Recognition of CheD by a Minibinder

A tyrosine on a helix, close to two methionines and the edge of a β-sheet, marked the site chosen on the target, the probable chemoreceptor glutamine deamidase CheD from Seleniivibrio. All structures and binding outcomes described here were computed, not measured.

Target sequence: MLNQSESLYLKPGEMFYADSPMVVHTVLGSCVSITMFVRRLGIGMMSHCMLPSSTESVKRGEDIMRYVDCATLYMNKVILEAGADKRETEVKLFGGSNMFTGMNEEAGVGHRNVEAALAIIKKLGYTITSSDTGGQYTRKLYFSLDTGTVYLRKISRIQGM

Starting binder, 63 residues: MSEIKKLDDSKYGLTIKELAEEAKKAAEINKIKRYKLKDGVIIEVKAYKDKDGEIRPYVRFIS

Predicted starting complex, target first:
């Protein structure tokens, strides 16, 4: 089990990059996190995206890391500039819970974030090596740049009591 | 509080490896440095000191 006191926290709307061993953690509700790890280069990246798409906001150059499509395109740019190719890049996807709805799940931000992530990852030609999405959970993630492993703890909401 | 307007023009267009080196330099003087890349993205270069005392640079992309 990882020592949480020695991990770095990734805030919503940020993206992380490092090329040395460390642990990065984040907490997800309806947001999604995409990790990319390249074992040969020792490179790891982690996003924390709040919204699926960034039409007008991207044109103004604001908050691009908040959006699944923009952040993932940027991660792809960074990975390629670092000298990795897509076949050696391990990609994982987490999050997208519907935290507070008894309503239409398809209209929820969590569902839309997952759909956007699946679409852009496929469009860019990556293969998802593991994922855990949807449901009604708070997800705590710990991403280890030593191994590319993402440790996951899911906390269910208490209902019907 | 760090101000973005203090970005050094010589740091525009830094490669990932150059960013890692800048983060290590920032850690040696216990400072956070912010850069505006050529594509307009704002980054923070920082360092993390593990329990063995190793300085491990990292980059946050904020914008």
């Amino acid at each position: 089990m990882l020592n949480q006191s020695e991990s770095l926290y990734l805030k919503p709307g940020e993206m992380f990059y490092a090329d040395s061993p460390m642990v990065v953690h984040t907490v997800l509700g309806s947001c999604v996190s995409i990790t990319m790890f390249v074992r040969r280069l020792g490179i790891g990246m982690m996003s924390h995206c709040m919204l699926p798409s960034s039409t007008e906001s991207v044109k103004r150059g604001e908050d691009i890391m908040r959006y699944v499509d923009c952040a993932t395109l940027y991660m792809n740019k960074v990975i390629l500039e670092a000298g990795a190719d897509k076949r050696e890049t391990e990609v994982k996807l987490f999050g997208g819970s519907n935290m507070f709805t008894g309503m239409n799940e398809e209209a929820g931000v969590g569902h839309r974030n997952v759909e956007a992530a699946l679409a852009i990852i496929k469009k860019l030609g990556y293969t998802i090596t593991s994922s855990d999405t949807g449901g009604q959970y708070t997800r705590k993630l710990y991403f280890s740049l030593d191994t590319g492993t993402v440790y996951l703890r899911k906390i269910s909401r208490i209902q019907g009591m | 509080m760090s101000e973005i307007k203090k970005l050094d023009d010589s740091k525009y267009g830094l490669t990932i490896k150059e960013l890692a080196e800048e983060a290590k330099k920032a850690a040696e003087i216990n400072k956070i440095k912010r850069y505006k890349l050529k594509d307009g993205v704002i980054i923070e270069v920082k360092a993390y000191k593990d329990k063995d005392g190793e300085i491990r640079p990292y980059v946050r992309f904020i914008s």

In the starting model, the binder's third strand paired with a target strand, V59 forming a backbone hydrogen bond with target Y17 and F61 with target M15. Binder D39, V41 and F61 gathered around the helical tyrosine, target Y74.

Mutant 1. D39N removed the charge from a binder loop residue that had touched and hydrogen-bonded to target Y74 and formed a salt bridge with target K77. Set against the starting design, the mutant was indistinguishable in predicted binding and was not kept. N39 made no steady contact and binder V41 left Y74, but binder S63 gained a hydrogen bond to the backbone of target M65, perhaps compensating.

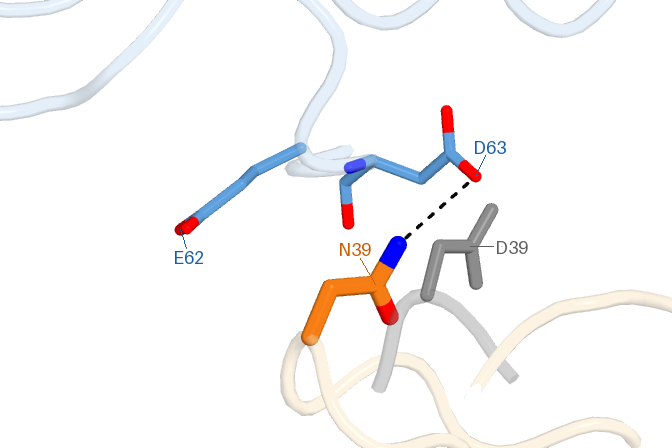
D39N near target E62 and D63, with the old side chain gray, the new one orange and target residues blue. Only one of the repeated predictions is pictured each time, with dashes for its possible hydrogen bonds; the text counts only contacts that most of the models share.

Mutant 2. F61D replaced the binder's strand phenylalanine, which had rested against target M15, M65 and Y74. The predicted strength of binding shrank, and F61 stayed. The mutant could not be placed reliably on the target, probably because a carboxylate is costly to bury among nonpolar side chains.

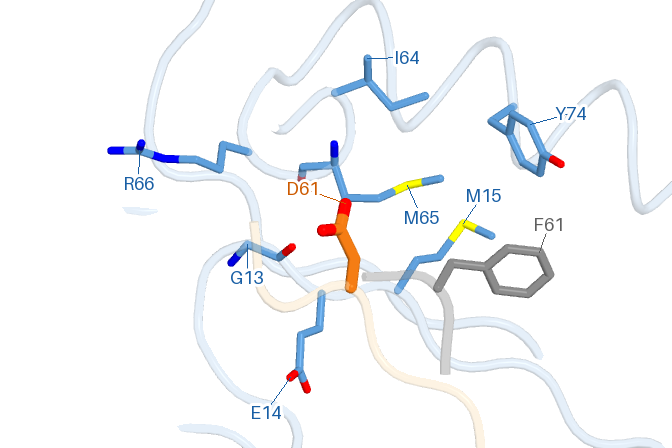
F61D laid onto the earlier pose, with target M15, I64, M65 and Y74.

Mutant 3. I16V shortened a side chain on the binder's first helix that had touched target Y17 and V78. Predicted binding held, and the working design was unchanged. Valine still met Y17 and traded V78 for target A82, suggesting that this patch accepted either branched hydrophobic residue.

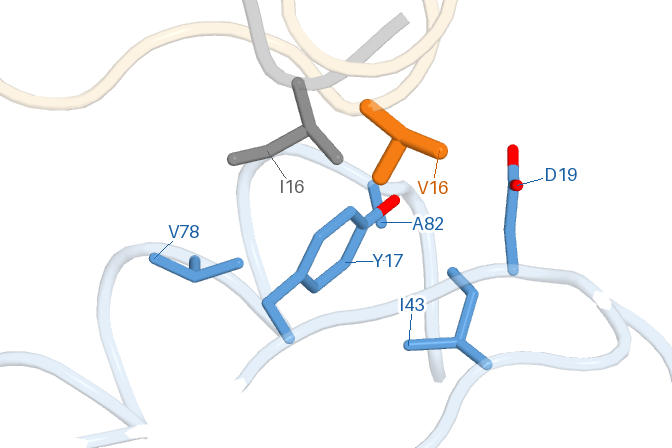
I16V with target Y17, V78 and A82.

Mutant 4. V41L enlarged a residue on the binder's second strand that had lain against target I64 and Y74. The mutant proved comparable to the working design in modelled binding and was set aside. Leucine kept both contacts and reached target M65, while binder S63 hydrogen-bonded to the backbone of target G13 and M65. There seemed to be room for more bulk, but no reward for it.

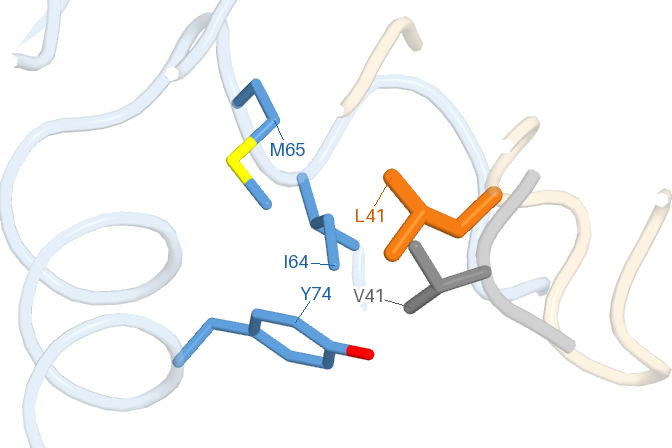
V41L with target I64, M65 and Y74.

Mutant 5. V59P altered the binder residue that had met target Y17 through both backbone and side chain. Predicted affinity fell, and valine was retained. No dependable pose emerged. Proline lacks an amide hydrogen and fits poorly in a strand, so it probably disrupted the pairing between the chains.

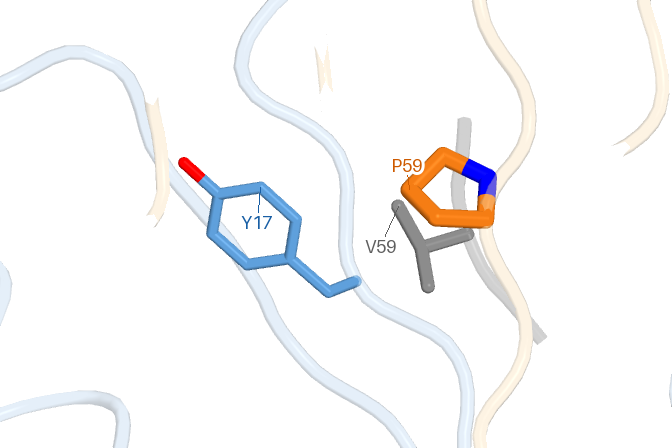
V59P beside target Y17.

Mutant 6. E22R reversed a charge on the binder's first helix, at a position with no steady target contact. Predicted binding improved greatly, and this mutant became the working design. Arginine made no steady contact either, so the contacts did not explain the gain. A change in overall charge or in interactions within the binder may have contributed.

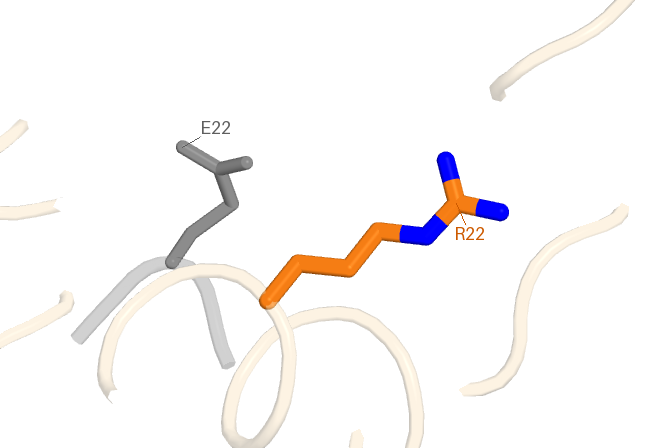
E22R, with no target residue close enough to be drawn.

Mutant 7. Y58H put a smaller, more polar ring on the binder's third strand, where tyrosine had covered target L8, F16 and M22. Compared with the working design, the mutant was inferior in predicted binding and was dropped. Histidine kept F16 and M22 and hydrogen-bonded to target S20, but lost L8. Binder R56 shifted from target P21 to D19 and S20, and binder F61 lost touch with target V78. The new polar contacts apparently did not repay the lost hydrophobic ones.

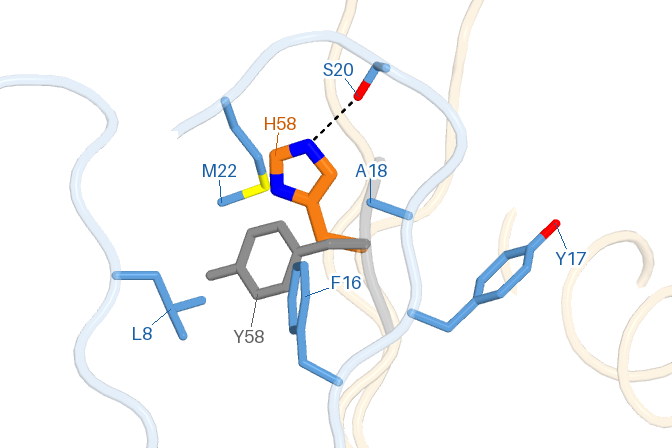
Y58H with target L8, F16, S20 and M22.

Mutant 8. K6E reversed the charge of a binder loop residue that had no lasting contact with the target. The computed strength of binding persisted, and lysine was left in place. Glutamate also stayed clear of the interface, which probably explained the tolerance.

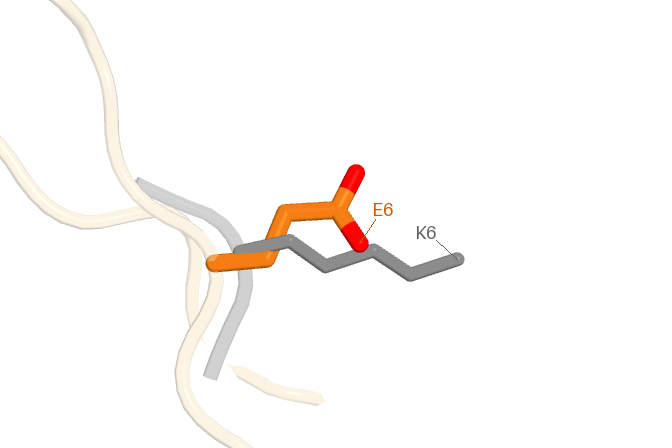
K6E, with no target residue within drawing range.

Mutant 9. R56K exchanged basic residues on the binder's third strand, where arginine had leaned on target P21 and hydrogen-bonded to its backbone. Predicted binding worsened, so arginine remained. Lysine preserved the hydrogen bond but not the packing, while binder Y48 gained contact with target E6. The broad guanidinium group may have suited the proline ring better than a small amine did.

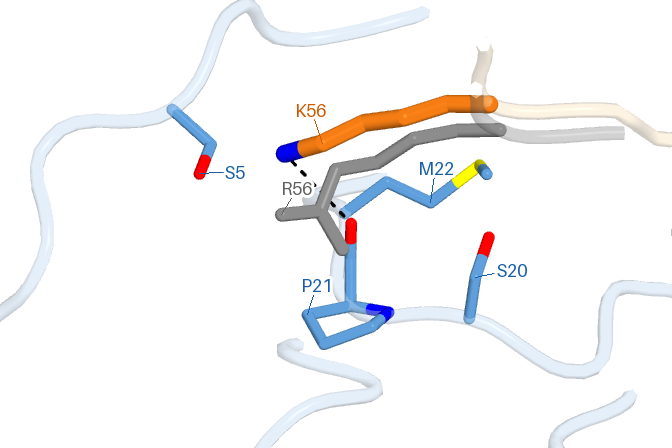
R56K with target S20, P21 and M22.

Mutant 10. R60P replaced a binder strand residue that had formed a salt bridge with target E14 and a hydrogen bond to the backbone of target Y9. Set against the working design, the mutant was far inferior in predicted binding and was rejected. Its position on the target was uncertain. Proline could supply neither interaction and probably distorted the pairing strand as well.

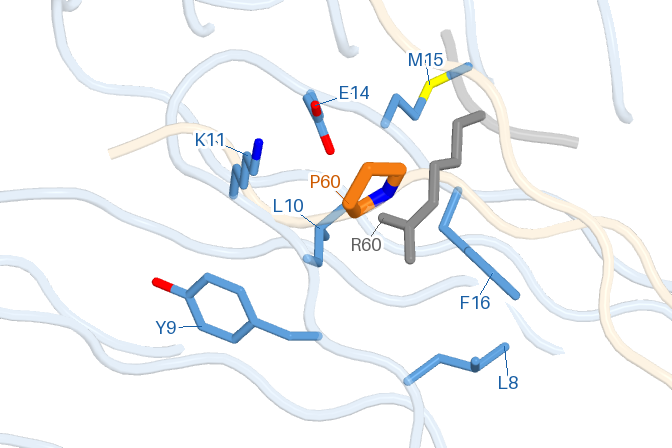
R60P laid onto the earlier pose, with target Y9, E14, M15 and F16.

Mutant 11. P57A removed a proline from the binder's third strand, where it had only grazed target A18, S20 and M22. The predicted strength of binding grew, and the mutation joined E22R in the working design. Alanine itself merely brushed target A18, D19 and S20. Elsewhere, binder K17 reached target A82, binder K24 formed a salt bridge with target D19, and binder V41 met target M65, although binder R56 lost its hydrogen bond to target P21. A less constrained strand may have let the whole binder settle differently.

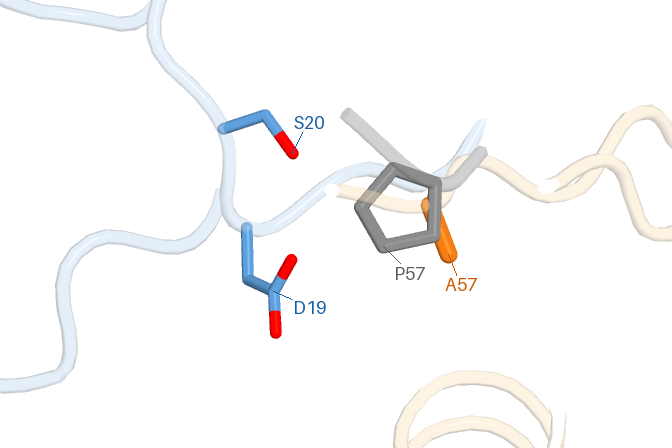
P57A near target D19 and S20.

Mutant 12. Y12Q replaced an aromatic residue in a binder loop that had made no steady target contact. Modelled binding held, and the working design stayed as it was. Glutamine found no partner on the target, and the ring appeared dispensable.

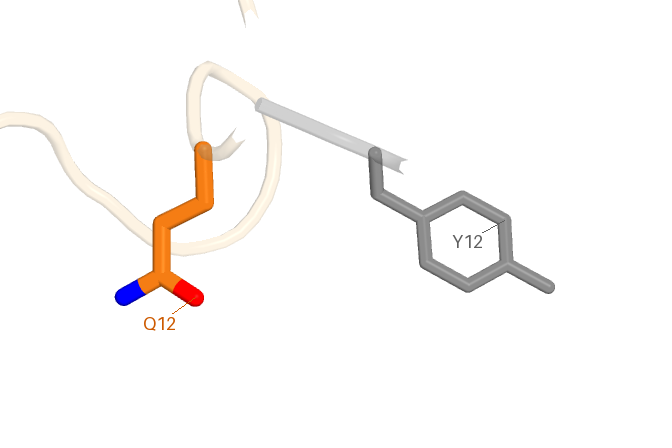
Y12Q, with the old binder laid onto the new pose and no target residue nearby.

Mutant 13. K11Q neutralized the neighboring binder residue, which likewise had no regular target partner. In predicted binding the mutant could not be told from the working design, and it was not adopted. Glutamine also made no steady contact, suggesting that this charge mattered little by itself.

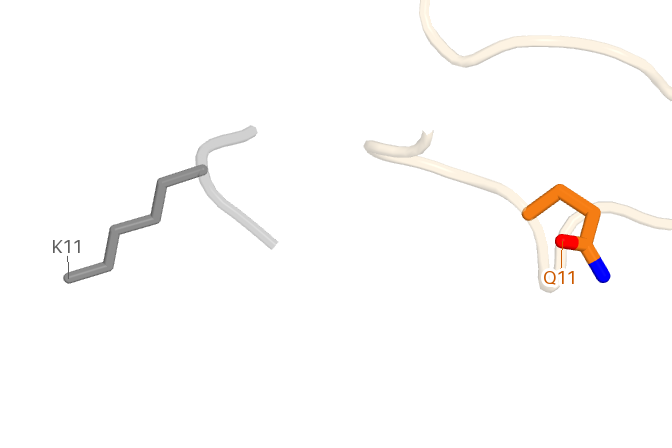
K11Q, with the old binder laid onto the new pose and no target residue in range.

Mutant 14. K11Q/Y12Q/A27G combined the previous two mutations with a glycine, all at binder loop positions lacking steady target contacts. Predicted affinity rose, and all three were carried forward. None of the new residues engaged the target, and binder F61 lost a contact with target M45, so the interface offered no explanation. Each glutamine had been neutral alone, but A27G was never tested separately, and the gain could have come from it or from the combination.

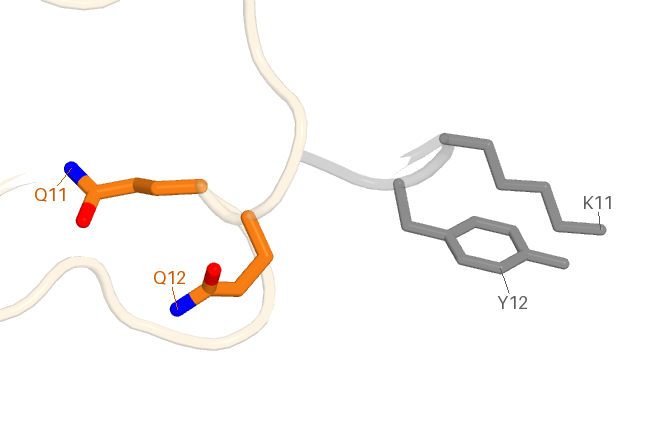
K11Q/Y12Q, with the old binder laid onto the new pose and no target residue close by.

Mutant 15. V41T/Y48F/Y58R changed three binder strand residues. V41 had touched target M65 and Y74, Y48 had hydrogen-bonded to target S20 and touched M22, and Y58 had covered target L8, F16, A18 and M22. Predicted binding worsened, and none was kept. T41 barely reached the target, F48 lay against target E6, S20 and M22 without the hydrogen bond, and R58 lost A18. Binder R58 and K46 gained salt bridges to target E6, and the backbone of binder A57 bonded to target D19. However, binder D39 left target Y74, and binder R60 lost its bond to target Y9. The losses apparently outweighed the gains, though no single mutation could be blamed.

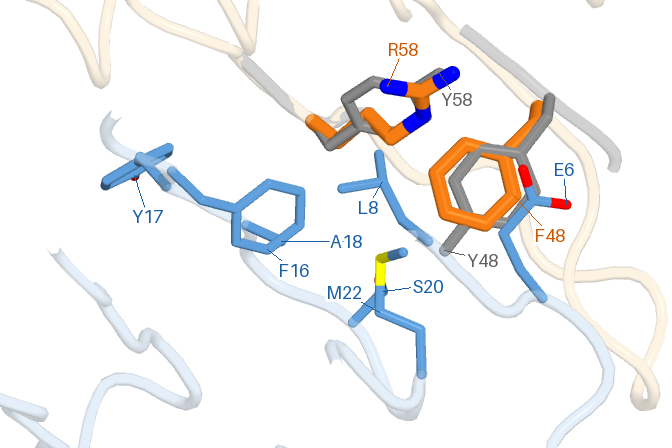
Y48F/Y58R with target E6, L8, F16, A18, S20 and M22.

Mutant 16. F61Q placed an amide where the binder's phenylalanine now touched target M15, F16, Y17, M65 and Y74. Against the working design, its computed binding was far inferior, and it was discarded. Glutamine kept the backbone hydrogen bond and the contacts with M15, M65 and Y74, but lost F16 and Y17. Binder D39 also parted from target Y74, and binder V41 from target M65. Together with F61D, this suggested that the pocket needed a large nonpolar side chain and that backbone pairing was not enough.

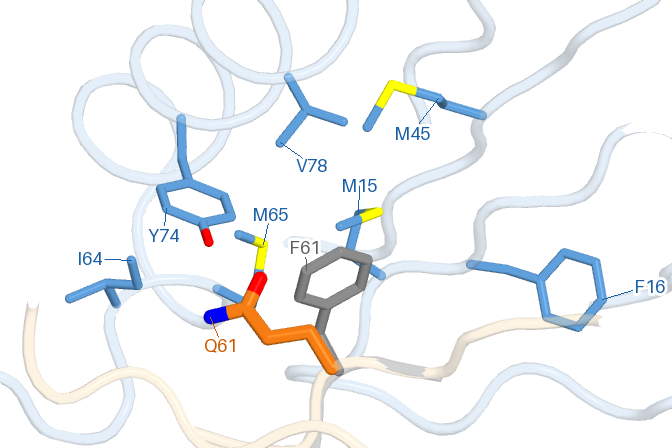
F61Q with target M15, F16, M65 and Y74.

Mutant 17. T15N/K24H/V59L altered the binder's loop contact with target E81, its helical salt bridge to target D19 and its strand contact with target Y17, respectively. The predicted strength of binding persisted, and the working design was retained. N15 and H24 made no steady contacts, whereas L59 preserved both pairing and packing with Y17. Binder I16 moved from target V78 to A18 and D19, and binder K17 left target A82. Binder E21 no longer sat near the like charge of target D19, which may have offset the losses.

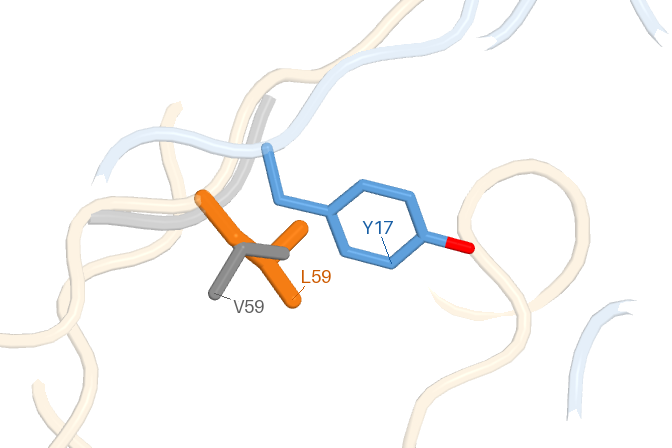
V59L beside target Y17.

The best design overall was mutant 14, which carried K11Q/Y12Q/E22R/A27G/P57A and was predicted to bind far better than the start, with a confidently modelled interface.

Final binder: MSEIKKLDDSQQGLTIKELAERAKKAGEINKIKRYKLKDGVIIEVKAYKDKDGEIRAYVRFIS

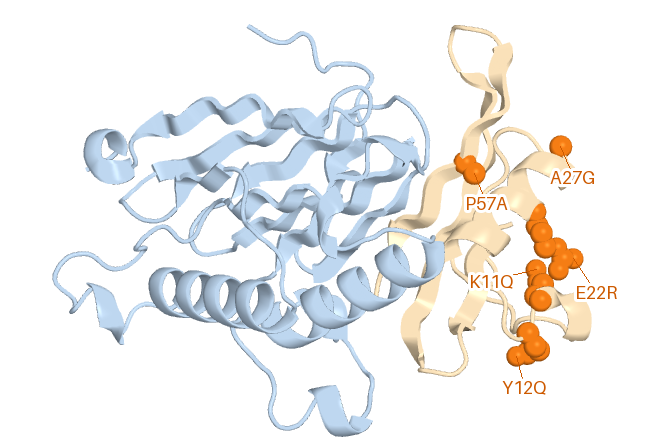
The final complex, with the target pale blue, the binder pale orange and the side chains that differ from the start as orange spheres.

The predictions favored a binder whose strand paired with target M15 and Y17 and carried side chains matched to the surrounding surface. These were phenylalanine at binder position 61 for the pocket of target M15, M65 and Y74, tyrosine at 58 over target L8, F16 and M22, and arginine at 56 against target P21. Valine suited binder position 59, with leucine tolerated in one combination, and arginine at 60 complemented target E14, although it was compared only with proline. Binder positions 16 and 41 accepted modest changes in aliphatic size, and the charge at 39 appeared optional.

The predictions disfavored proline in the pairing strand, polar residues at 61, histidine at 58 and lysine at 56. Added salt bridges did not guarantee better predicted binding. The favored design kept the central side chains intact and drew its gains from binder positions that touched the target lightly or made no steady contact.